# Mutations in a minibinder against a Salinicola DUF1654 protein

The starting design was a helical minibinder of 72 residues, modelled with its third helix lying across a DUF1654 domain-containing protein from Salinicola.

Target: MAKPRKPSSYELLAERVRHQITGANNRGATHVRLERFDTESPADWDRLLEEFETVDYVTVTRTADGEALVSWNPVEAEASM

Starting design: SMSAKEKIRRMQELADRLLEDPELSEEEEEAIEREAEELFESIVEEEEDPDAEAKAAFAINIVRYLRRRRRA

In silico complex, binder last:
């Protein structure tokens, strides 16, 4: 559902990534490779990835500037405990 | 009313039940997923907090994954 106001650059980035994560999950995956677009702020990107790292069962691996592998597999996380 | 942080915590508790409780009935699993989906929708539609929305996306996707895994 569209919001009634114009979203900030951070909100647009977060929404785009959220849709990637949900789409991957709907296809049965528990990980996704994310890339930051040239039009997106490096600071917004870093903030978003830092927020992801606060979520239980989520692992963020930064693979290059503007690239990250994000995983959300609770079964694997529990098994390694 | 619940804050976004409290809603996310509740969603994670619901995911933990799906992960850890082998005795949940199908009806209980459905109720868990329904509650988690309602919490997710509340965060997305009522909160103007993109950090909370991003975190809630993981929480709901984990619930969905665990529900599918239990049914497999």
């Amino acid at each position: 559902m569209a919001k009634p106001r114009k979203p900030s650059s951070y909100e647009l980035l977060a929404e785009r990534v959220r849709h990637q994560i949900t789409g991957a999950n709907n296809r049965g995956a528990t990980h996704v490779r994310l890339e930051r677009f040239d039009t997106e702020s490096p600071a917004d990107w870093d903030r978003l990835l830092e927020e992801f790292e606060t979520v239980d069962y989520v692992t963020v691996t930064r693979t290059a500037d503007g690239e990250a592998l994000v995983s959300w597999n609770p079964v694997e996380a529990e098994a390694s405990m | 009313s619940m804050s976004a942080k409290e809603k996310i915590r509740r969603m994670q508790e619901l995911a933990d039940r799906l992960l850890e409780d082998p005795e949940l009935s199908e009806e209980e699993e459905e109720a868990i997923e329904r509650e988690a989906e309602e919490l997710f929708e509340s965060i997305v539609e009522e909160e103007e907090d993109p950090d909370a929305e991003a975190k809630a996306a993981f929480a709901i996707n984990i619930v969905r994954y665990l529900r599918r895994r239990r049914r497999a």

Along that helix, binder Phe58 sat among the target's Ile21, Phe52, Val55, Val58, Val70 and Trp72. Binder Pro50 and Asp51 met target Tyr10 at one end, and Tyr65 lay against target Pro74 at the other. The first helix reached target Asp56 and Tyr57.

All structures and outcomes here were computed, and no affinity was measured. Every mutation was made in the binder, and each mutant was compared with the incumbent, the best design up to that point.

## p.Pro50Tyr and p.Tyr65Lys

With p.Pro50Tyr and p.Tyr65Lys, predicted affinity fell steeply. Pro50 had rested on target Tyr10 and Glu11, and Tyr65 on target Thr30, Pro74 and Val75. The mutant could not be placed reliably, so either the added bulk or the lost aromatic ring may have been responsible.

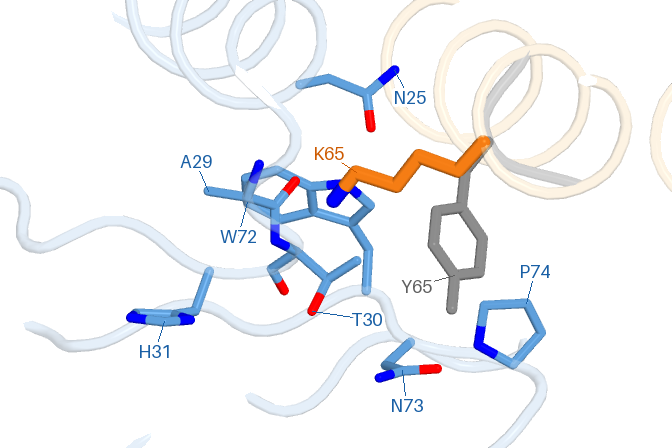
p.Tyr65Lys overlaid on the earlier pose near target Thr30 and Pro74, with the old side chain gray, the new one orange and target residues blue. Dashes in these pictures mark polar contacts in a single prediction; the text follows the consensus of the predictions, so the two can differ.

## p.Glu47Lys and p.Ile62Asn

Predicted affinity fell with p.Glu47Lys and p.Ile62Asn, and the binding mode became uncertain. The binder's loop residue Glu47 had no stable contact, whereas Ile62 touched target Tyr57, Trp72 and Pro74. A polar amide plausibly suited those rings poorly, although the charge reversal may have contributed.

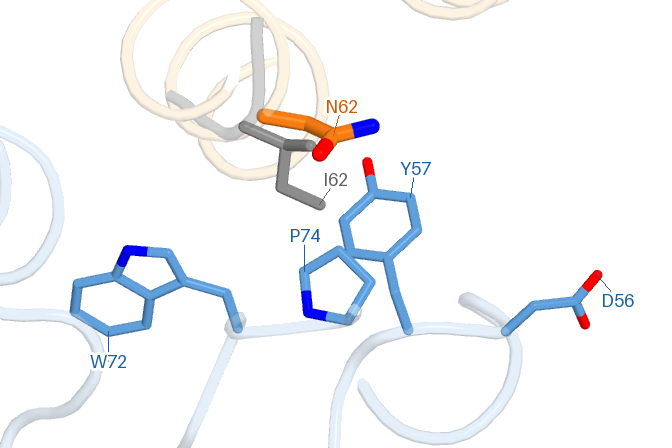
p.Ile62Asn beside target Tyr57, Trp72 and Pro74.

## p.Glu53Arg

On its own, p.Glu53Arg caused a large fall in predicted affinity. Glu53 had only grazed target Arg18. Repulsion between the arginines was a possible cause, but there was no dependable model to show it.

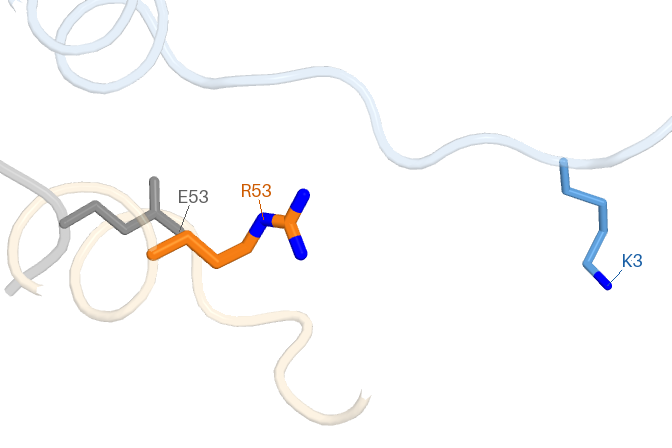
p.Glu53Arg with target Lys3.

## p.Leu19Phe, p.Arg68Glu and p.Arg69Tyr

Combining p.Leu19Phe, p.Arg68Glu and p.Arg69Tyr lowered predicted affinity sharply. Leu19 had touched target Tyr57 and Glu78, Arg68 had hydrogen-bonded to the backbone of target Asn25, and Arg69 had leaned on target Val75. Glutamate could not donate that bond, but the mutant's uncertain placement left the cause open.

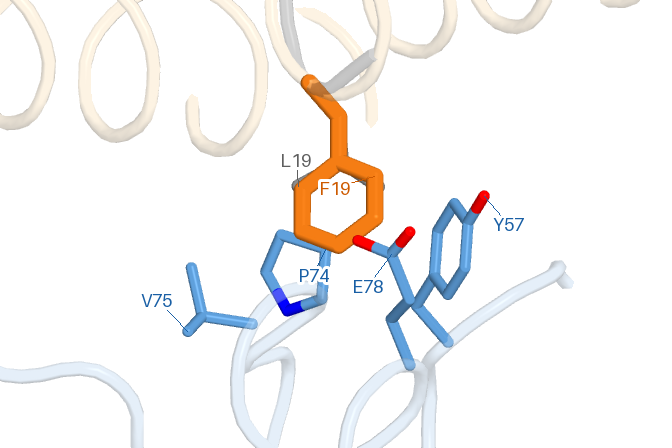
p.Leu19Phe overlaid on the earlier pose near target Tyr57 and Glu78.

## p.Asp51Gly, p.Asn61Glu and p.Arg69Glu

The mutant carrying p.Asp51Gly, p.Asn61Glu and p.Arg69Glu had about the same predicted affinity. Gly51 gave up aspartate's hydrogen bond to target Tyr10 and salt bridge to target Arg47, but also removed a negative charge near target Glu51. Binder Glu61 still hydrogen-bonded to target Asn25, while Glu69 left target Val75. Salt bridges from binder Glu48 and Lys55 also disappeared, suggesting that these polar contacts were dispensable or their loss offset.

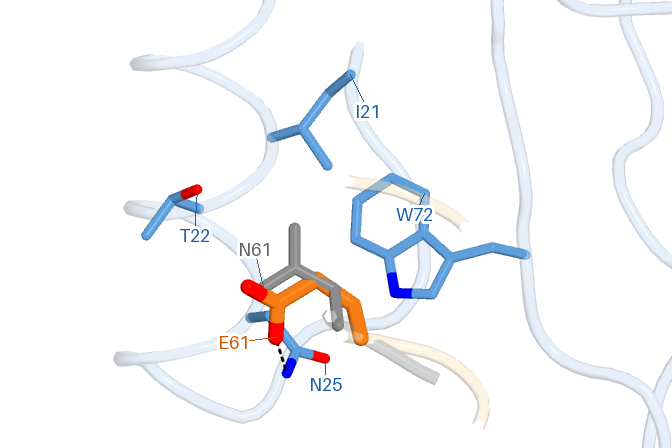
p.Asn61Glu beside target Ile21, Thr22 and Asn25.

## p.Ala57Pro

Introducing p.Ala57Pro made predicted affinity fall markedly. Ala57 had lain against target Arg18, and no trustworthy pose remained. Proline lacks a backbone amide hydrogen and probably distorted the main binding helix.

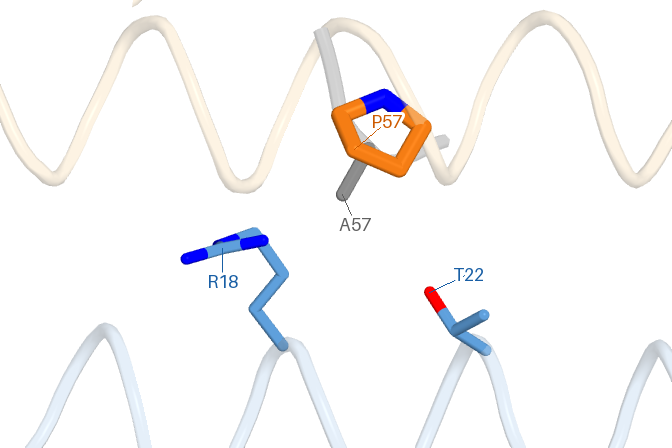
p.Ala57Pro overlaid on the earlier pose near target Arg18 and Thr22.

## p.Leu19Phe, p.Ala57Leu and p.Phe58Tyr

A large fall in predicted affinity accompanied p.Leu19Phe, p.Ala57Leu and p.Phe58Tyr. All enlarged contacting side chains, facing target Tyr57, Arg18 and the hydrophobic pocket respectively. Crowding or a buried tyrosine hydroxyl could have been costly, but the complex was too uncertain to tell.

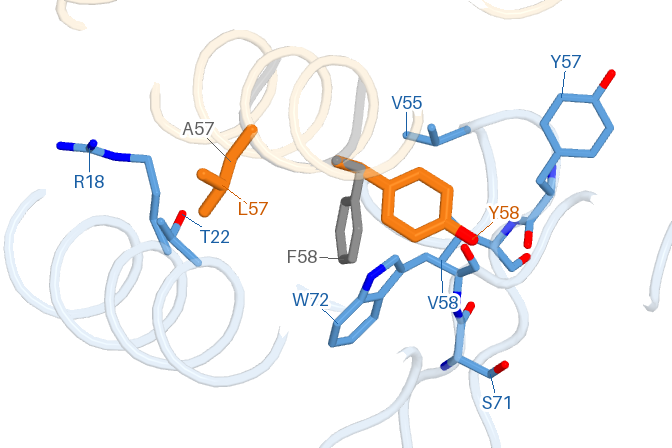
p.Phe58Tyr and p.Ala57Leu overlaid on the earlier pose near target Arg18, Val55 and Trp72.

## p.Ile62Val and p.Leu66Lys

Together, p.Ile62Val and p.Leu66Lys lowered predicted affinity substantially. Both original residues had touched target Pro74. Shortening one and charging the other may have weakened that nonpolar contact, though no reliable arrangement emerged.

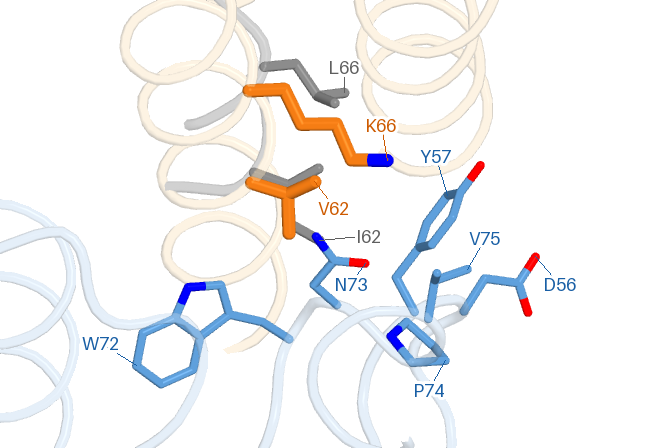
p.Ile62Val and p.Leu66Lys near target Tyr57, Trp72 and Pro74.

## p.Ala54Leu and p.Phe58Leu

Predicted affinity rose greatly with p.Ala54Leu and p.Phe58Leu, and this mutant became the incumbent. Ala54 had reached only target Phe52, whereas Leu54 also met target Ala14, Val17, Arg18 and Leu48. One turn along, binder Leu58 retained target Ile21, Phe52, Val55 and Val58 while withdrawing from Val70 and Trp72. Binder Asn61 gained a hydrogen bond to the backbone of target Ile21. Redistributing hydrophobic bulk apparently improved the fit, although neither leucine was introduced alone.

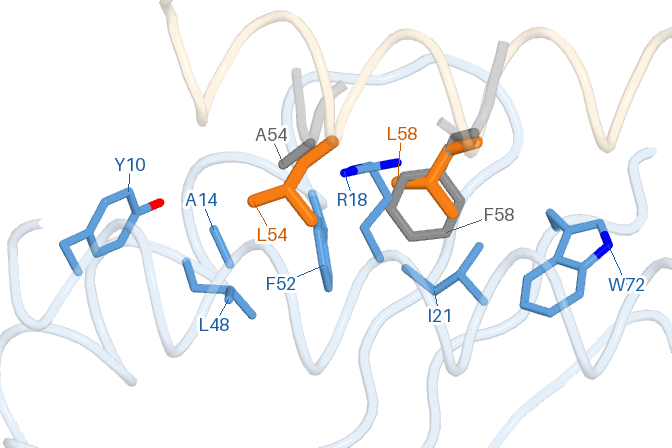
p.Phe58Leu and p.Ala54Leu among target Ala14, Ile21, Leu48 and Phe52.

## p.Leu58Trp

The single mutation p.Leu58Trp sent predicted affinity sharply down. Tryptophan additionally reached target Val70 and Trp72, but binder Leu54 lost target Arg18, Lys55 lost target Val55, and Asn61 lost its bond to target Ile21. The large ring seemed to fill the pocket at its neighbours' expense.

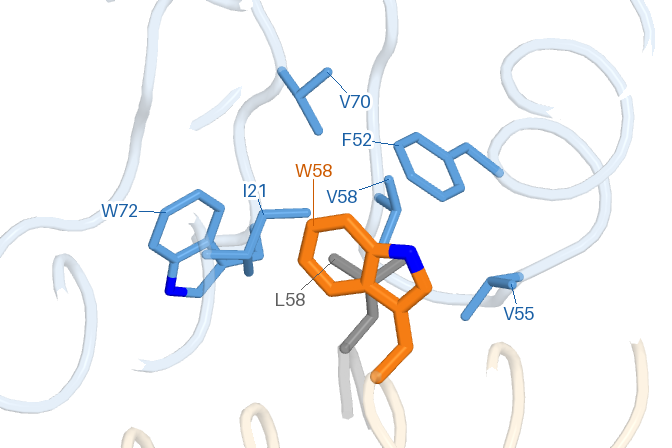
p.Leu58Trp among target Ile21, Phe52, Val70 and Trp72.

## p.Ile62Val

With p.Ile62Val alone, predicted affinity rose, giving a new incumbent. Valine kept target Tyr57 and Trp72 but released Pro74, and binder Glu53 formed a salt bridge with target Arg18. The shorter side chain may have let the helix settle differently. Its earlier setback could therefore have reflected p.Leu66Lys or the absence of Leu54 and Leu58.

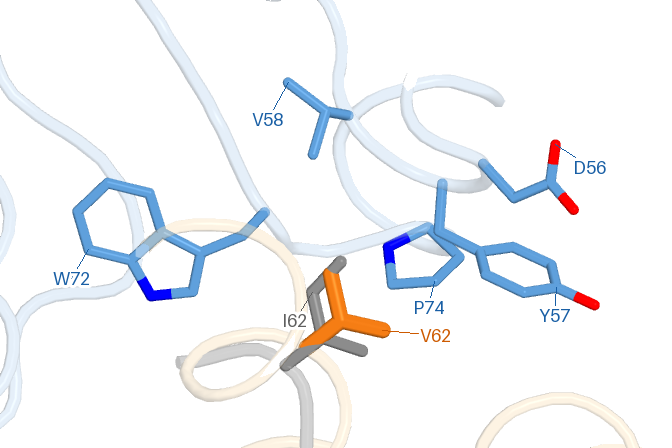
p.Ile62Val beside target Tyr57, Trp72 and Pro74.

## p.Pro50Ile, p.Lys55Leu and p.Val62Ile

Predicted affinity fell heavily under p.Pro50Ile, p.Lys55Leu and p.Val62Ile. Ile50 gained contact with target Ala14, but binder Leu55 could not keep lysine's salt bridge to target Glu51. Ile62 touched the same residues as valine, yet reversed the preceding favorable mutation. Binder Glu53 also lost its salt bridge and Leu54 lost target Val17, so several changes may have shared the cost.

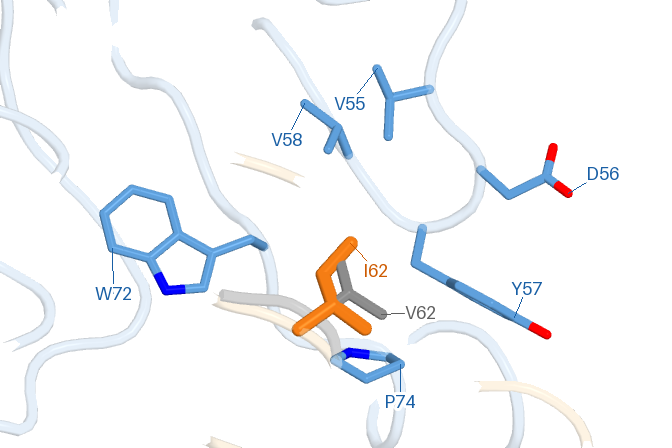
p.Val62Ile beside target Tyr57 and Trp72.

## p.Leu58Phe and p.Arg69Phe

The pair p.Leu58Phe and p.Arg69Phe produced a large fall in predicted affinity. Phe58 extended to target Val70, and binder Tyr65 lost a hydrogen bond to target Asn73. Phe69, like arginine, merely brushed target Val75. Given the tryptophan result, the ring at binder position 58 was the likelier cause.

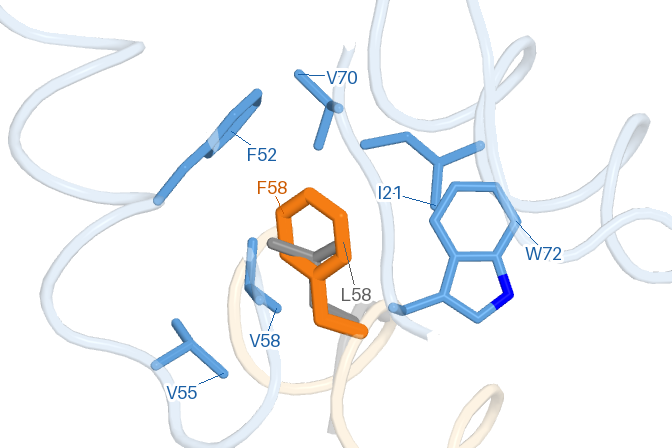
p.Leu58Phe among target Ile21, Phe52, Val70 and Trp72.

## p.Gln12Ser, p.Asp16Ser and p.Glu53Ile

Predicted affinity rose with p.Gln12Ser, p.Asp16Ser and p.Glu53Ile, and all were carried forward. In the first helix, Ser12 still touched target Asp56. Ser16 kept the hydrogen bond to target Tyr57, now also nestling against it, and removed a negative charge near Asp56. Ile53 exchanged the salt bridge to target Arg18 for packing. Reduced repulsion was a plausible benefit, though no mutation was isolated.

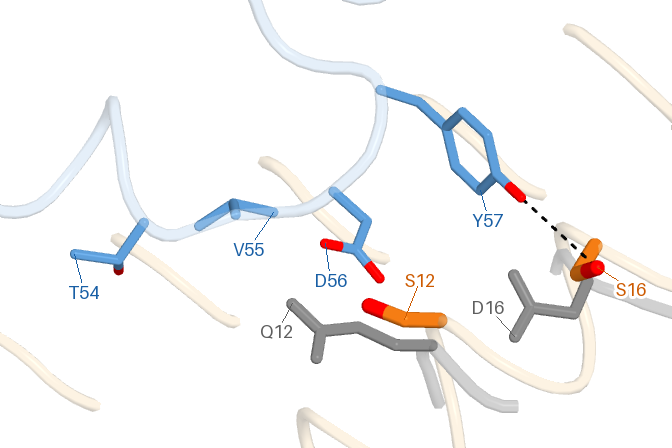
p.Gln12Ser and p.Asp16Ser beside target Asp56 and Tyr57.

## p.Leu58Glu

After p.Leu58Glu, predicted affinity fell drastically and no credible pose was found. Leucine had occupied the pocket lined by target Ile21, Phe52, Val55 and Val58, where burying a carboxylate would be expected to be costly.

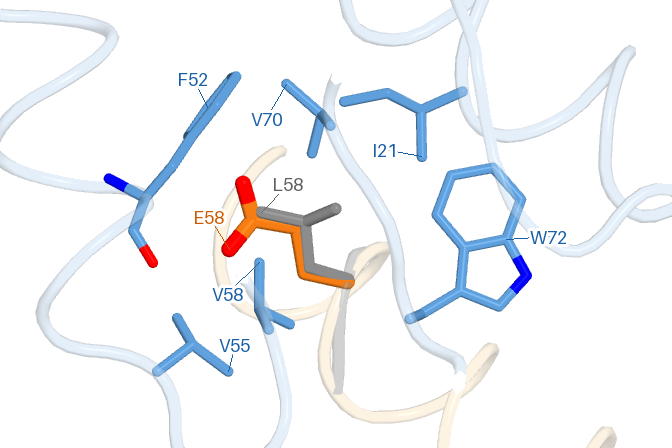
p.Leu58Glu overlaid on the earlier pose among target Ile21, Phe52, Val55 and Val58.

## p.Lys5Arg and p.Asp51Ser

Predicted affinity held roughly steady with p.Lys5Arg and p.Asp51Ser, so the incumbent stayed. Neither residue at binder position 5 made lasting contact. Ser51 preserved the hydrogen bond to target Tyr10, and losing attraction to target Arg47 may have been balanced by losing repulsion from target Glu51.

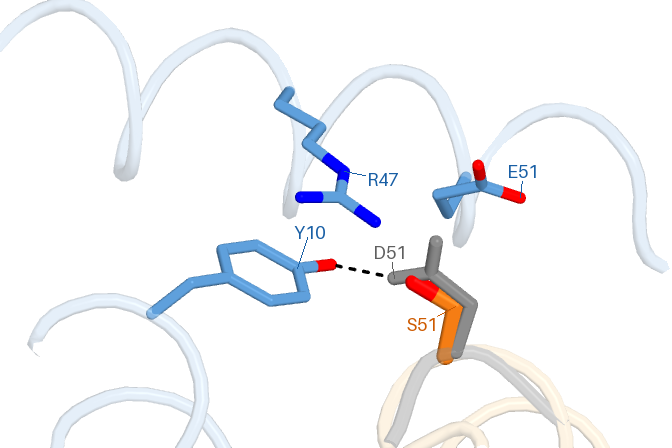
p.Asp51Ser beside target Tyr10, Arg47 and Glu51.

## p.Ile43Val, p.Asp51Ser and p.Asn61Phe

Little changed in predicted affinity with p.Ile43Val, p.Asp51Ser and p.Asn61Phe, and none was retained. Position 43, in the binder's second helix, had no stable target contact, and Ser51 behaved as before. Phe61 replaced asparagine's hydrogen bonds with packing against target Ile21, Thr22, Asn25 and Trp72, apparently an even trade.

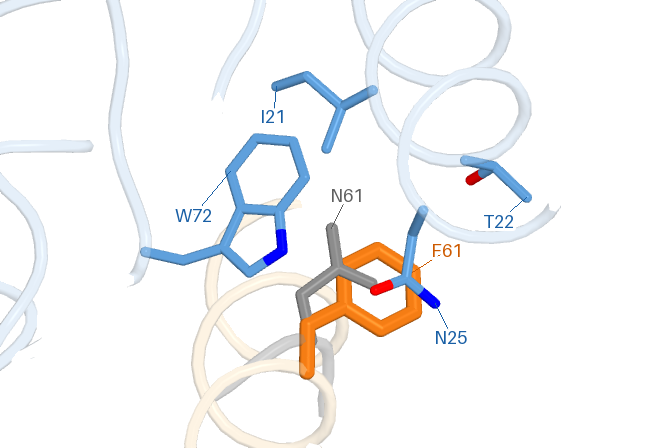
p.Asn61Phe beside target Ile21, Thr22, Asn25 and Trp72.

## The final design and the target's preferences

The best design carried p.Gln12Ser, p.Asp16Ser, p.Glu53Ile, p.Ala54Leu, p.Phe58Leu and p.Ile62Val. Its interface was modelled with confidence, and its predicted affinity was far above that of the start.

Final design: SMSAKEKIRRMSELASRLLEDPELSEEEEEAIEREAEELFESIVEEEEDPDAILKAALAINVVRYLRRRRRA

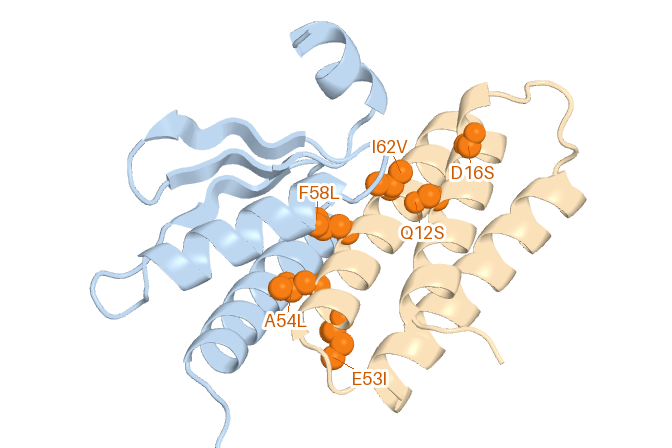
The final complex, with the target pale blue, the binder pale orange and side chains that differ from the start as orange spheres.

The predictions favored an aliphatic stripe on the binder's third helix: Leu54 reaching target Val17, Leu48 and Phe52, Leu58 in the adjoining pocket, and the smaller Val62 against target Tyr57 and Trp72. They also favored, as a group, serines at binder positions 12 and 16 near target Asp56 and isoleucine at 53 against target Arg18. Binder positions 51 and 61 tolerated varied chemistry. Binder Pro50, Lys55, Tyr65 and Leu66 appeared worth keeping, although they were changed only in combinations.

The predictions argued against a large ring or an acid at binder position 58, arginine at 53, proline at 57 and, less certainly, asparagine at 62. In these models, hydrophobic side chains sized to their sites served better than those that simply touched more of the target.